# Antibody substitutions against a molybdopterin synthase sulfur carrier subunit

The target is the molybdopterin synthase sulfur carrier subunit from Micrococcales.

Target sequence: MITVRLFAAAADVVGTKQLELHADTVADVVTQLSDARTSADVISRCSFLVDGARATEQTALQPGATVDVLPPFAGG

Starting Fv, with heavy (HC) and light (LC) chains each numbered sequentially: VH: EVQLVQSGAEVKKPGASVKVSCKASGYTFDDSGIHWVRQAPGQGLEWIGGIFPVIGYTIYRRKFQGRVTMTADTSTSTVYMELSSLRSEDTAVYYCARVDDRGLDYWGQGTLVTVSS VL: DVQVTQSPSSLSASVGDRVTITCRSSQSVTDSKGFHLLSWYLHKPGKAPQLLIYEASNRASGVPDRFSGSGSGTDFTLTISSLQPEDFATYYCMQGSWDSATFGQGTKVEIK

A model of the two together, with the target as the first chain:
């Protein structure tokens, strides 16, 4: 079980601020979120944190991990 | 509507620290990040760094790492930027700005920080 | 770090003129999905900056249609089709995403 937290536009298009998923990678999370009747365009633009660390779609997920889904914003 | 209200002007001596606040209202504080940008007299805009308050995630421009700390108090919808070891070159107007998927869409009114001996 | 250079650094223009400002980044600012992480801001003395254009070409809410943006990769342009009295300001491009930002040095547009 992976906890997914969604912020700003990501929460709006998915319809919730938090949910639990079965996922082995961040890409698995992206796929499941992109089927939510809403534009995959918003999710495709998001960045990801796994347990507070920057991640990519290839990042593996351990059971109990938290994935934060963040819409793009300026910052380095 | 969305507002970012910053703390008032500060006068500091070299070597001191300054802590500027930015209180957000008119939107869900948890949903967005806050960036800090400054403008020294006669200069352009310079990005300092940003914070995503709910996560506590911070990122600082390399130039400022070691001297800047950004924090947030979600109970008051307020972010803070503290800059230490001040020098005259840090004299500037400091802005906070909200970040969403479209850029820096709402800005605070600015806070003048003057560093003088 | 990405370096961002605007051209010109300043210009003088009259009301009604067409104004073009360019922005060049040292690295492509177009992400793998084709989105341009490039925005334009207007800044007047004594006021906070104002977002004009995001993702290279989209006008922010309330921005007049005389402002347009274009470009991709490393080269971007802000165009003001017919300059108005309220448009005399300094204009900045900014490259960045949620975890990085670099402003250009600014272009001051002055009344002739």
């Amino acid at each position: 079980m992976i906890t997914v937290r969604l912020f700003a536009a990501a929460a709006d298009v998915v319809g919730t601020k938090q949910l639990e998923l079965h996922a082995d990678t961040v890409a698995d999370v992206v796929t499941q979120l992109s089927d939510a009747r809403t534009s995959a365009d918003v999710i495709s633009r998001c960045s990801f944190l796994v347990d507070g660390a920057r991640a990519t779609e290839q990042t593996a997920l351990q059971p109990g991990a938290t994935v934060d889904v963040l819409p793009p914003f300026a910052g380095g | 509507e969305v507002q970012l209200v910053q703390s008032g002007a500060e006068v500091k001596k070299p070597g001191a620290s300054v802590k500027v606040s930015c209180k957000a209202s008119g939107y869900t504080f948890d949903d967005s990040g806050i960036h800090w940008v400054r403008q020294a007299p006669g200069q352009g805009l310079e990005w300092i760094g940003g914070i995503f308050p709910v996560i506590g995630y911070t990122i600082y421009r390399r130039k400022f790492q070691g001297r800047v700390t950004m924090t947030a108090d979600t109970s008051t919808s307020t972010v803070y930027m503290e800059l230490s070891s001040l020098r005259s070159e840090d004299t500037a107007v400091y802005y906070c700005a909200r970040v969403d998927d479209r850029g820096l869409d709402y800005w605070g009114q600015g806070t003048l920080v003057t560093v003088s001996s | 770090d990405v370096q961002v250079t605007q051209s010109p650094s300043s210009l003088s223009a009259s009301v009604g003129d067409r104004v073009t400002i360019t922005c060049r980044s040292s690295q492509s600012v177009t992400d793998s999905k084709g989105f341009h992480l490039l925005s334009w801001y207007l800044h007047k003395p004594g006021k906070a900056p104002q977002l004009l254009i995001y993702e290279a070409s989209n006008r922010a809410s309330g921005v007049p249609d005389r402002f347009s943006g274009s470009g991709s990769g490393t080269d971007f342009t802000l165009t003001i089709s017919s300059l108005q009295p309220e448009d005399f300001a300094t204009y900045y491009c900014m490259q960045g995403s949620w975890d990085s930002a670099t402003f250009g040095q600014g272009t001051k547009v002055e009344i002739k």

All structures here are computer models, and the effects on binding are predicted from them rather than measured.

## The light-chain loops and the interface rim

The first candidate is LC p.Phe35Tyr, in CDR-L1, where the phenylalanine rests against target Arg45. It is predicted to be tolerated. Tyrosine keeps that contact and hydrogen-bonds to target Ser44, perhaps only replacing a bond to water. With no gain, the starting design remains the current lead.

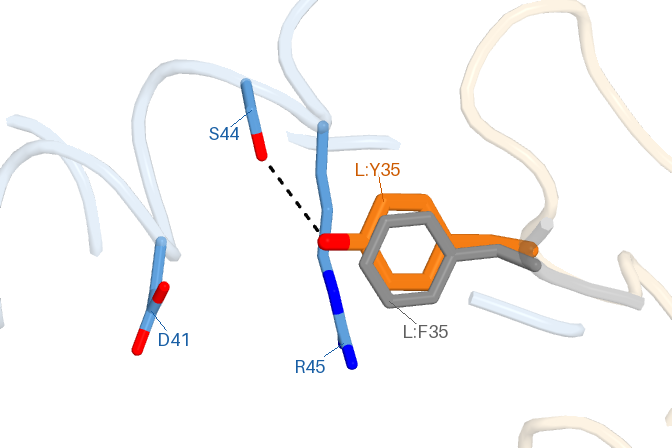
LC p.Phe35Tyr, with the old side chain gray, the new one orange, and target Asp41, Ser44 and Arg45 blue. These views use one predicted model apiece and draw its polar contacts as dashes; the discussion ignores those that don't recur across predictions.

Next comes HC p.Asp31Glu / LC p.Phe35Ser / LC p.Ser97Met. HC Asp31 forms a salt bridge with target Lys17, LC Phe35 meets target Arg45, and LC Ser97 shares a backbone hydrogen bond with target Gly75. The combination is predicted to be damaging and yields no reliable model. Losing the aromatic ring may matter, but no single substitution can be blamed.

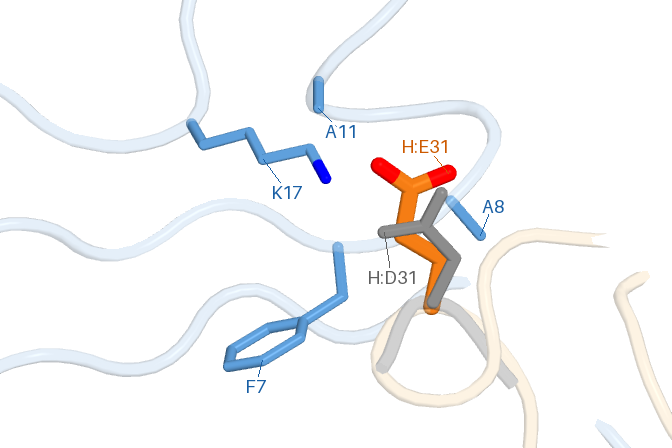
HC p.Asp31Glu, overlaid on the earlier pose, with target Phe7, Ala8, Ala11 and Lys17.

LC p.Ser100Ala removes a hydroxyl from a CDR-L3 residue that grazes target Gly75 and Gly76. The prediction is neutral. The pose is uncertain, but the hydroxyl seems dispensable.

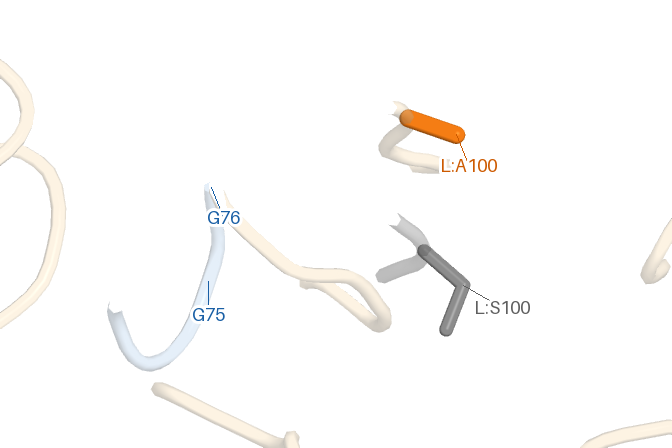
LC p.Ser100Ala beside target Gly75 and Gly76.

LC p.Ser100Asn puts an amide at the same marginal position and is also predicted to be tolerated. Asparagine finds no consistent partner, although LC Asp31 now meets target Arg45. Position 100 apparently contributes little.

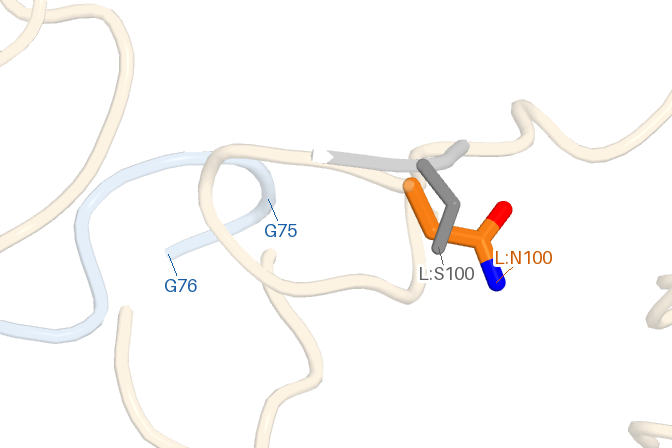
LC p.Ser100Asn with target Gly75 and Gly76.

HC p.Phe52Glu / LC p.Lys33Glu / LC p.Ser100Thr changes that serine again, along with a ring lying against target Leu70 and Phe73 and a lysine touching target Ser44. Together these are predicted to be damaging, and no dependable pose emerges. A carboxylate would plausibly suit the hydrophobic patch poorly, though the charge reversal at LC 33 could also contribute.

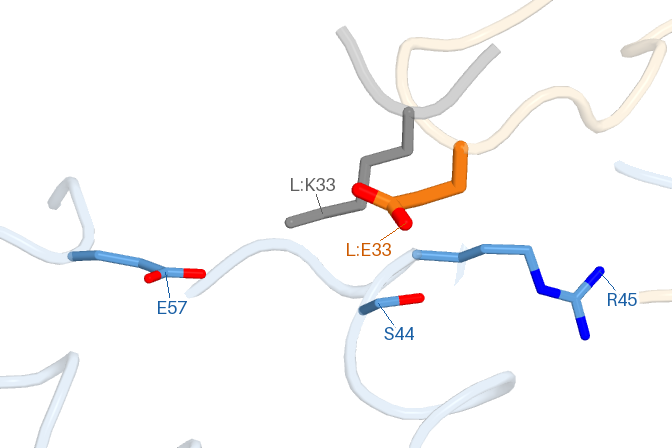
LC p.Lys33Glu near target Ser44, Arg45 and Glu57.

## The target's tail and the adjoining sheet

HC p.Asp100Glu lengthens a CDR-H3 residue that just reaches target Phe73. This is predicted to be tolerated. Glutamate brushes target Ala8, Pro72, Phe73 and Ala74, while HC Ile55 loses target Leu49 and Leu70, so gains and losses may cancel.

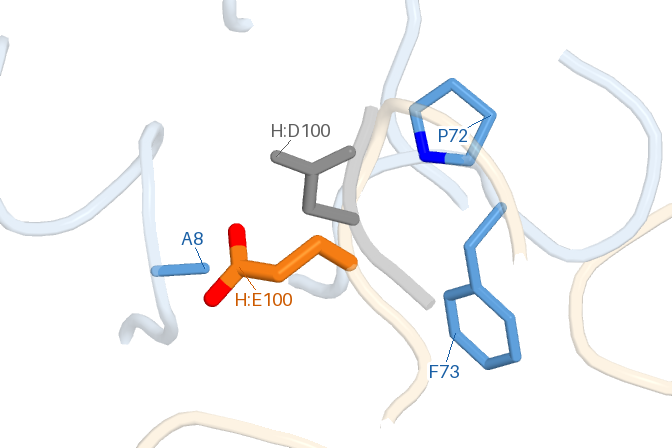
HC p.Asp100Glu with target Ala8, Pro72 and Phe73.

LC p.Asp99Val replaces an aspartate that pairs with target Arg54 and bonds through its backbone to target Gly76. Valine is predicted to be damaging, and its contacts cannot be placed reliably. The cost could come from the lost salt bridge or from fitting a hydrophobic, β-branched residue into this loop.

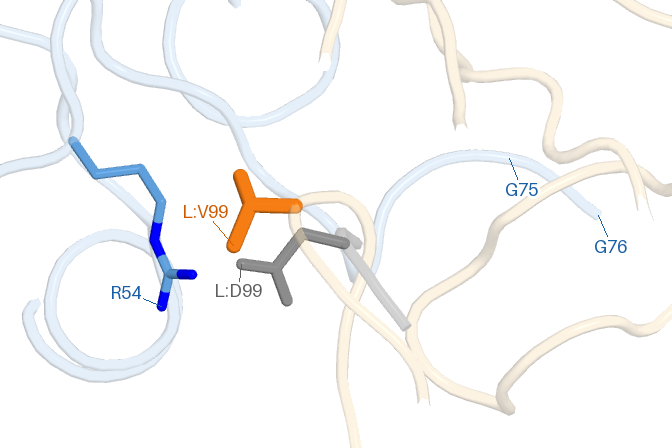
LC p.Asp99Val near target Arg54, Gly75 and Gly76.

In CDR-H2, HC p.Ile55Thr alters a side chain lying across target Phe7, Leu49, Asp68 and Leu70. Predicted binding is essentially unchanged. Threonine retains only Phe7 and Asp68, suggesting that this position need not reach the leucines.

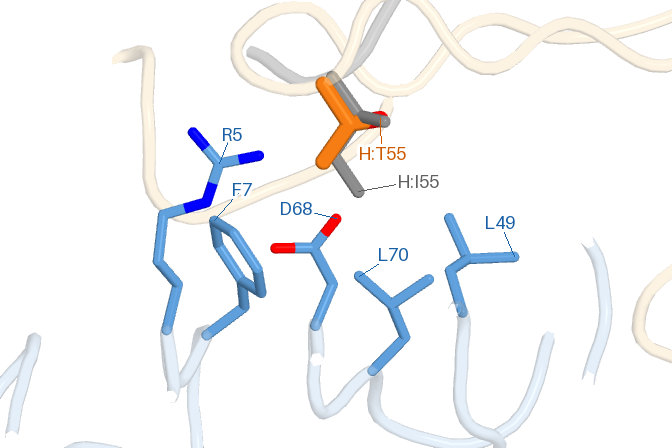
HC p.Ile55Thr with target Arg5, Phe7, Leu49, Asp68 and Leu70.

LC p.Ser97Ile adds bulk where the backbone bonds to target Gly75. It is predicted to be tolerated, though the geometry is unresolved. A main-chain contact may depend little on the side chain.

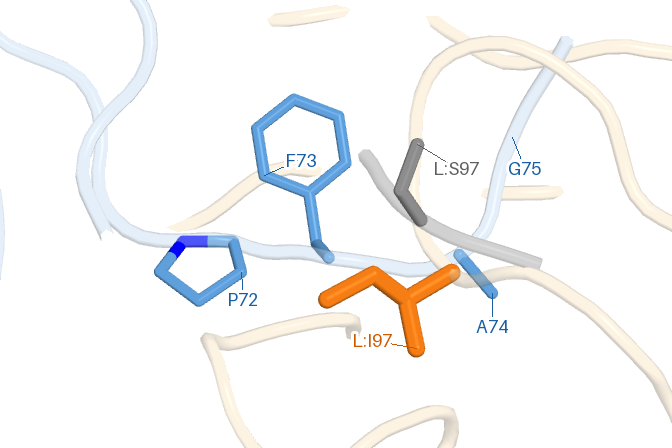
LC p.Ser97Ile, overlaid on the earlier pose, with target Pro72 through Gly75.

HC p.Phe52Tyr adds a hydroxyl to the ring contacting target Leu70 and Phe73. Again the prediction is neutral, and the starting design is still the current lead. Tyrosine presumably preserves the aromatic packing, but there is no trustworthy pose to confirm it.

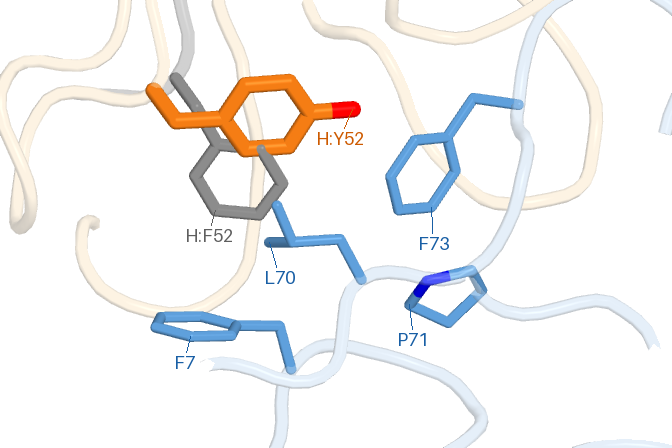
HC p.Phe52Tyr among target Phe7, Leu70, Pro71 and Phe73.

HC p.Gly33Ser gives a side chain to a CDR-H1 position with no persistent target contact. The substitution is predicted to be advantageous, and this candidate becomes the current lead. Serine has no persistent contact in this model either, and HC Ile55 loses target Leu49, so the contacts do not explain the gain. Replacing glycine might steady the loop.

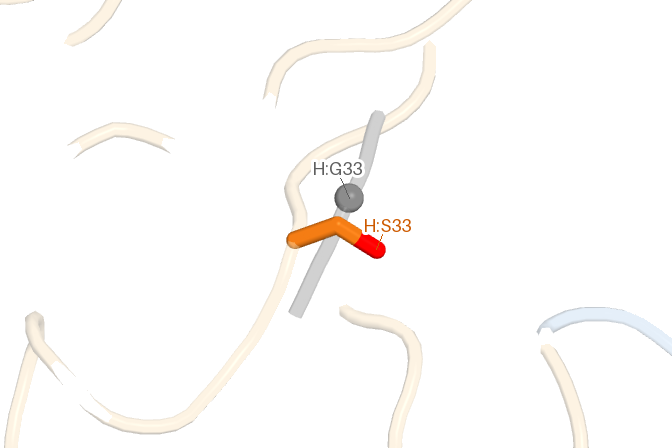
HC p.Gly33Ser, with no target residue near enough to draw.

On this new background, LC p.Ser97Gly strips the side chain from a residue that now only skims target Phe73 and Ala74. It is predicted to be tolerated and is not kept. Glycine still skims Phe73, consistent with a side chain that does little.

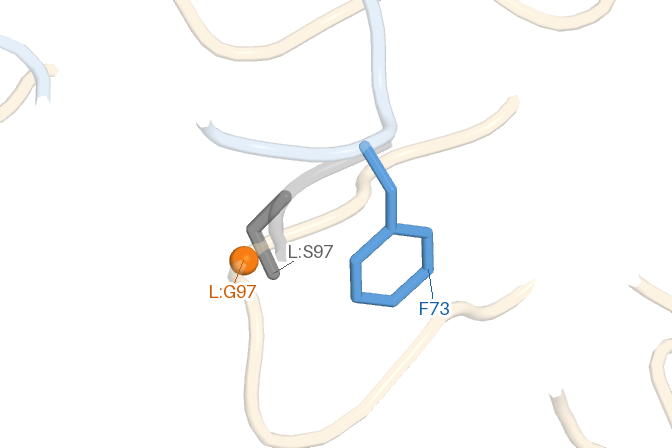
LC p.Ser97Gly beside target Phe73.

## Around target Phe73 and Gly75

LC p.Leu37Ile reshapes a CDR-L1 residue in glancing contact with target Gly75. The predicted effect is neutral. Isoleucine makes the same light contact, as expected of a similar hydrocarbon, while LC Lys33 loses a hydrogen bond to the target Ser44 backbone at no evident cost.

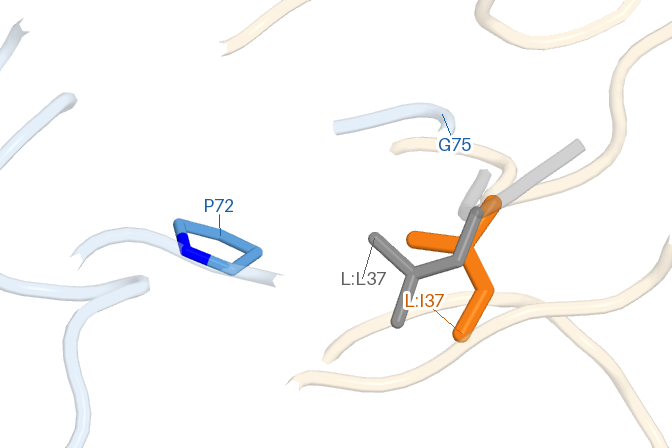
LC p.Leu37Ile with target Pro72 and Gly75.

HC p.Val99Ala trims a CDR-H3 side chain set against target Phe73. This too is predicted to be tolerated, leaving the current lead in place. Alanine still reaches the ring, so a methyl group seems sufficient.

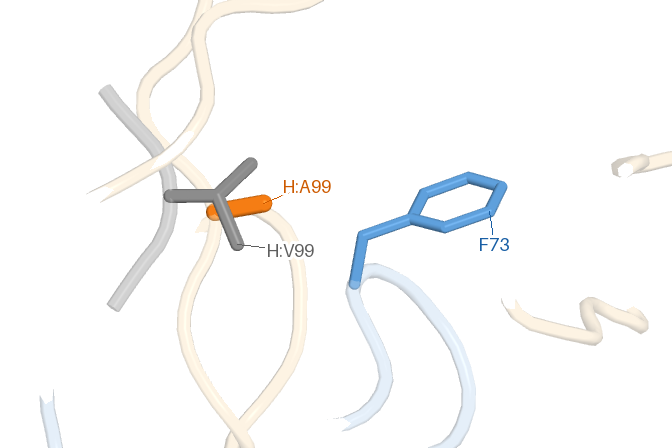
HC p.Val99Ala beside target Phe73.

LC p.Leu37Arg exchanges the leucine grazing target Gly75 for a long, charged side chain. It is predicted to be strongly advantageous and joins HC Ser33 in the current lead. Arginine lies close to target Arg45, a like charge, which cannot itself explain the gain. Elsewhere, LC Glu55 gains a backbone hydrogen bond with target Gly76, LC Phe35 reaches target Ser44 and HC Asp31 meets target Leu70, while LC Lys33 loses its bond to the Ser44 backbone. The benefit may therefore come from a wider resettling of the interface.

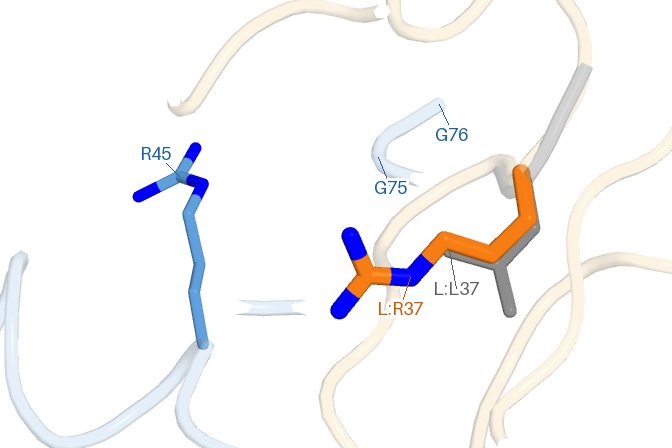
LC p.Leu37Arg, with the old binder overlaid on the new pose, near target Arg45, Gly75 and Gly76.

## The sheet face and target Arg54

HC p.Ile55Val / HC p.Asp101Gly / LC p.Asp99Gly shrinks three side chains. In the current lead, HC Ile55 contacts target Phe7 and Leu70, HC Asp101 brushes target Pro72 and Gly75, and LC Asp99 forms the salt bridge with target Arg54. The set is predicted to be advantageous, and all three are carried forward.

HC Val55 and Gly101 keep their predecessors' contacts, while LC Gly99 only grazes target Arg54 and Phe73. LC Arg37 now hydrogen-bonds to the target Arg45 backbone, HC Val54 meets target Phe7, HC Asp31 trades target Leu70 for Ala8, and HC Ser33 stops packing against target Phe73. Credit cannot be divided among the substitutions. Still, the salt bridge appears dispensable here, hinting that the earlier trouble with valine at LC 99 lies in its shape.

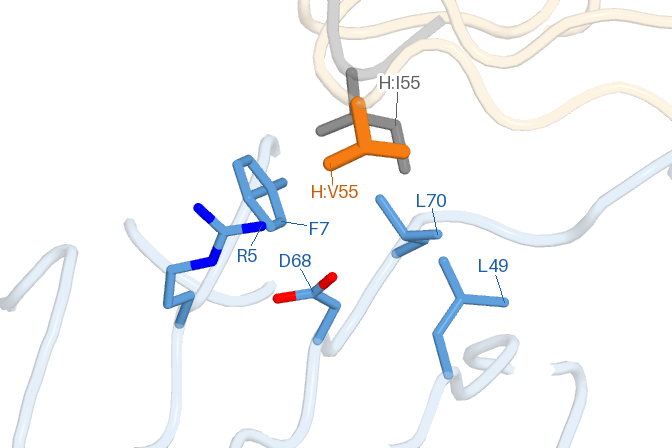
HC p.Ile55Val with target Arg5, Phe7, Leu49, Asp68 and Leu70.

LC p.Trp98Asn replaces a CDR-L3 tryptophan that spans target Ser47, Phe48, Leu49, Arg54 and Phe73, with hydrogen bonds to Arg54 and the backbones of Phe48 and Ala55. The change is predicted to be severely damaging. Asparagine keeps only a faint contact with target Arg54, and although HC Tyr57 now meets that arginine, LC Arg37 loses its bond to target Arg45. A small amide probably cannot replace the indole's broad surface.

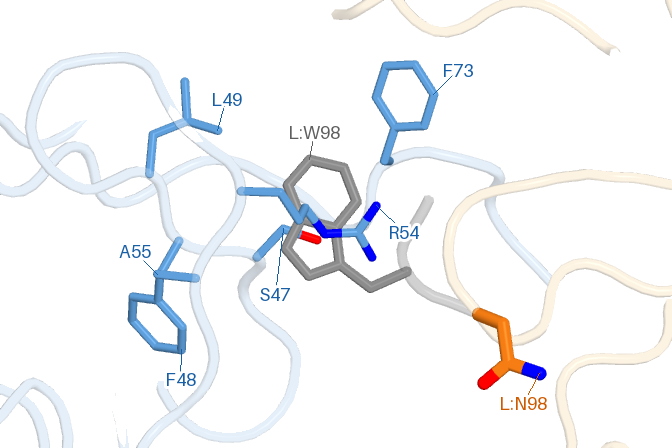
LC p.Trp98Asn among target Ser47, Phe48, Leu49, Arg54, Ala55 and Phe73.

## The whole interface

The best design carries HC p.Gly33Ser / HC p.Ile55Val / HC p.Asp101Gly / LC p.Leu37Arg / LC p.Asp99Gly. It is predicted to bind far better than the starting design, and its interface is modelled with confidence.

Its sequence: VH: EVQLVQSGAEVKKPGASVKVSCKASGYTFDDSSIHWVRQAPGQGLEWIGGIFPVVGYTIYRRKFQGRVTMTADTSTSTVYMELSSLRSEDTAVYYCARVDGRGLDYWGQGTLVTVSS VL: DVQVTQSPSSLSASVGDRVTITCRSSQSVTDSKGFHRLSWYLHKPGKAPQLLIYEASNRASGVPDRFSGSGSGTDFTLTISSLQPEDFATYYCMQGSWGSATFGQGTKVEIK

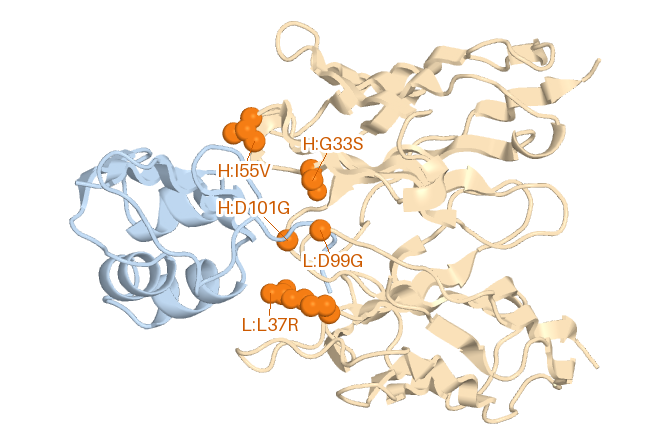
The final complex, with the target pale blue, the binder pale orange and the substituted side chains as orange spheres.

The predictions favor a binder that encloses the target's C-terminal tail and covers the neighboring sheet. Target Phe73 sits among HC His35, Trp47, Phe52, Ile59 and Val99 and LC Trp98, while HC Ser33 and His35 hydrogen-bond to its backbone. Target Gly76, lacking a side chain, is held by the backbones of HC Arg102 and LC Leu38, Ser39 and Glu55.

The clearest predicted preferences are tryptophan at LC 98, arginine over leucine or isoleucine at LC 37, and serine over glycine at HC 33. Either phenylalanine or tyrosine serves at HC 52 and LC 35, modest side chains suffice at HC 55 and HC 99, and LC 97 and LC 100 are permissive. Glycines at HC 101 and LC 99 are supported only together with HC Val55. The models argue against a small polar residue at LC 98 or valine at LC 99 and, less firmly because the evidence comes from combinations, against removing the rings at HC 52 and LC 35 or reversing the charge at LC 33.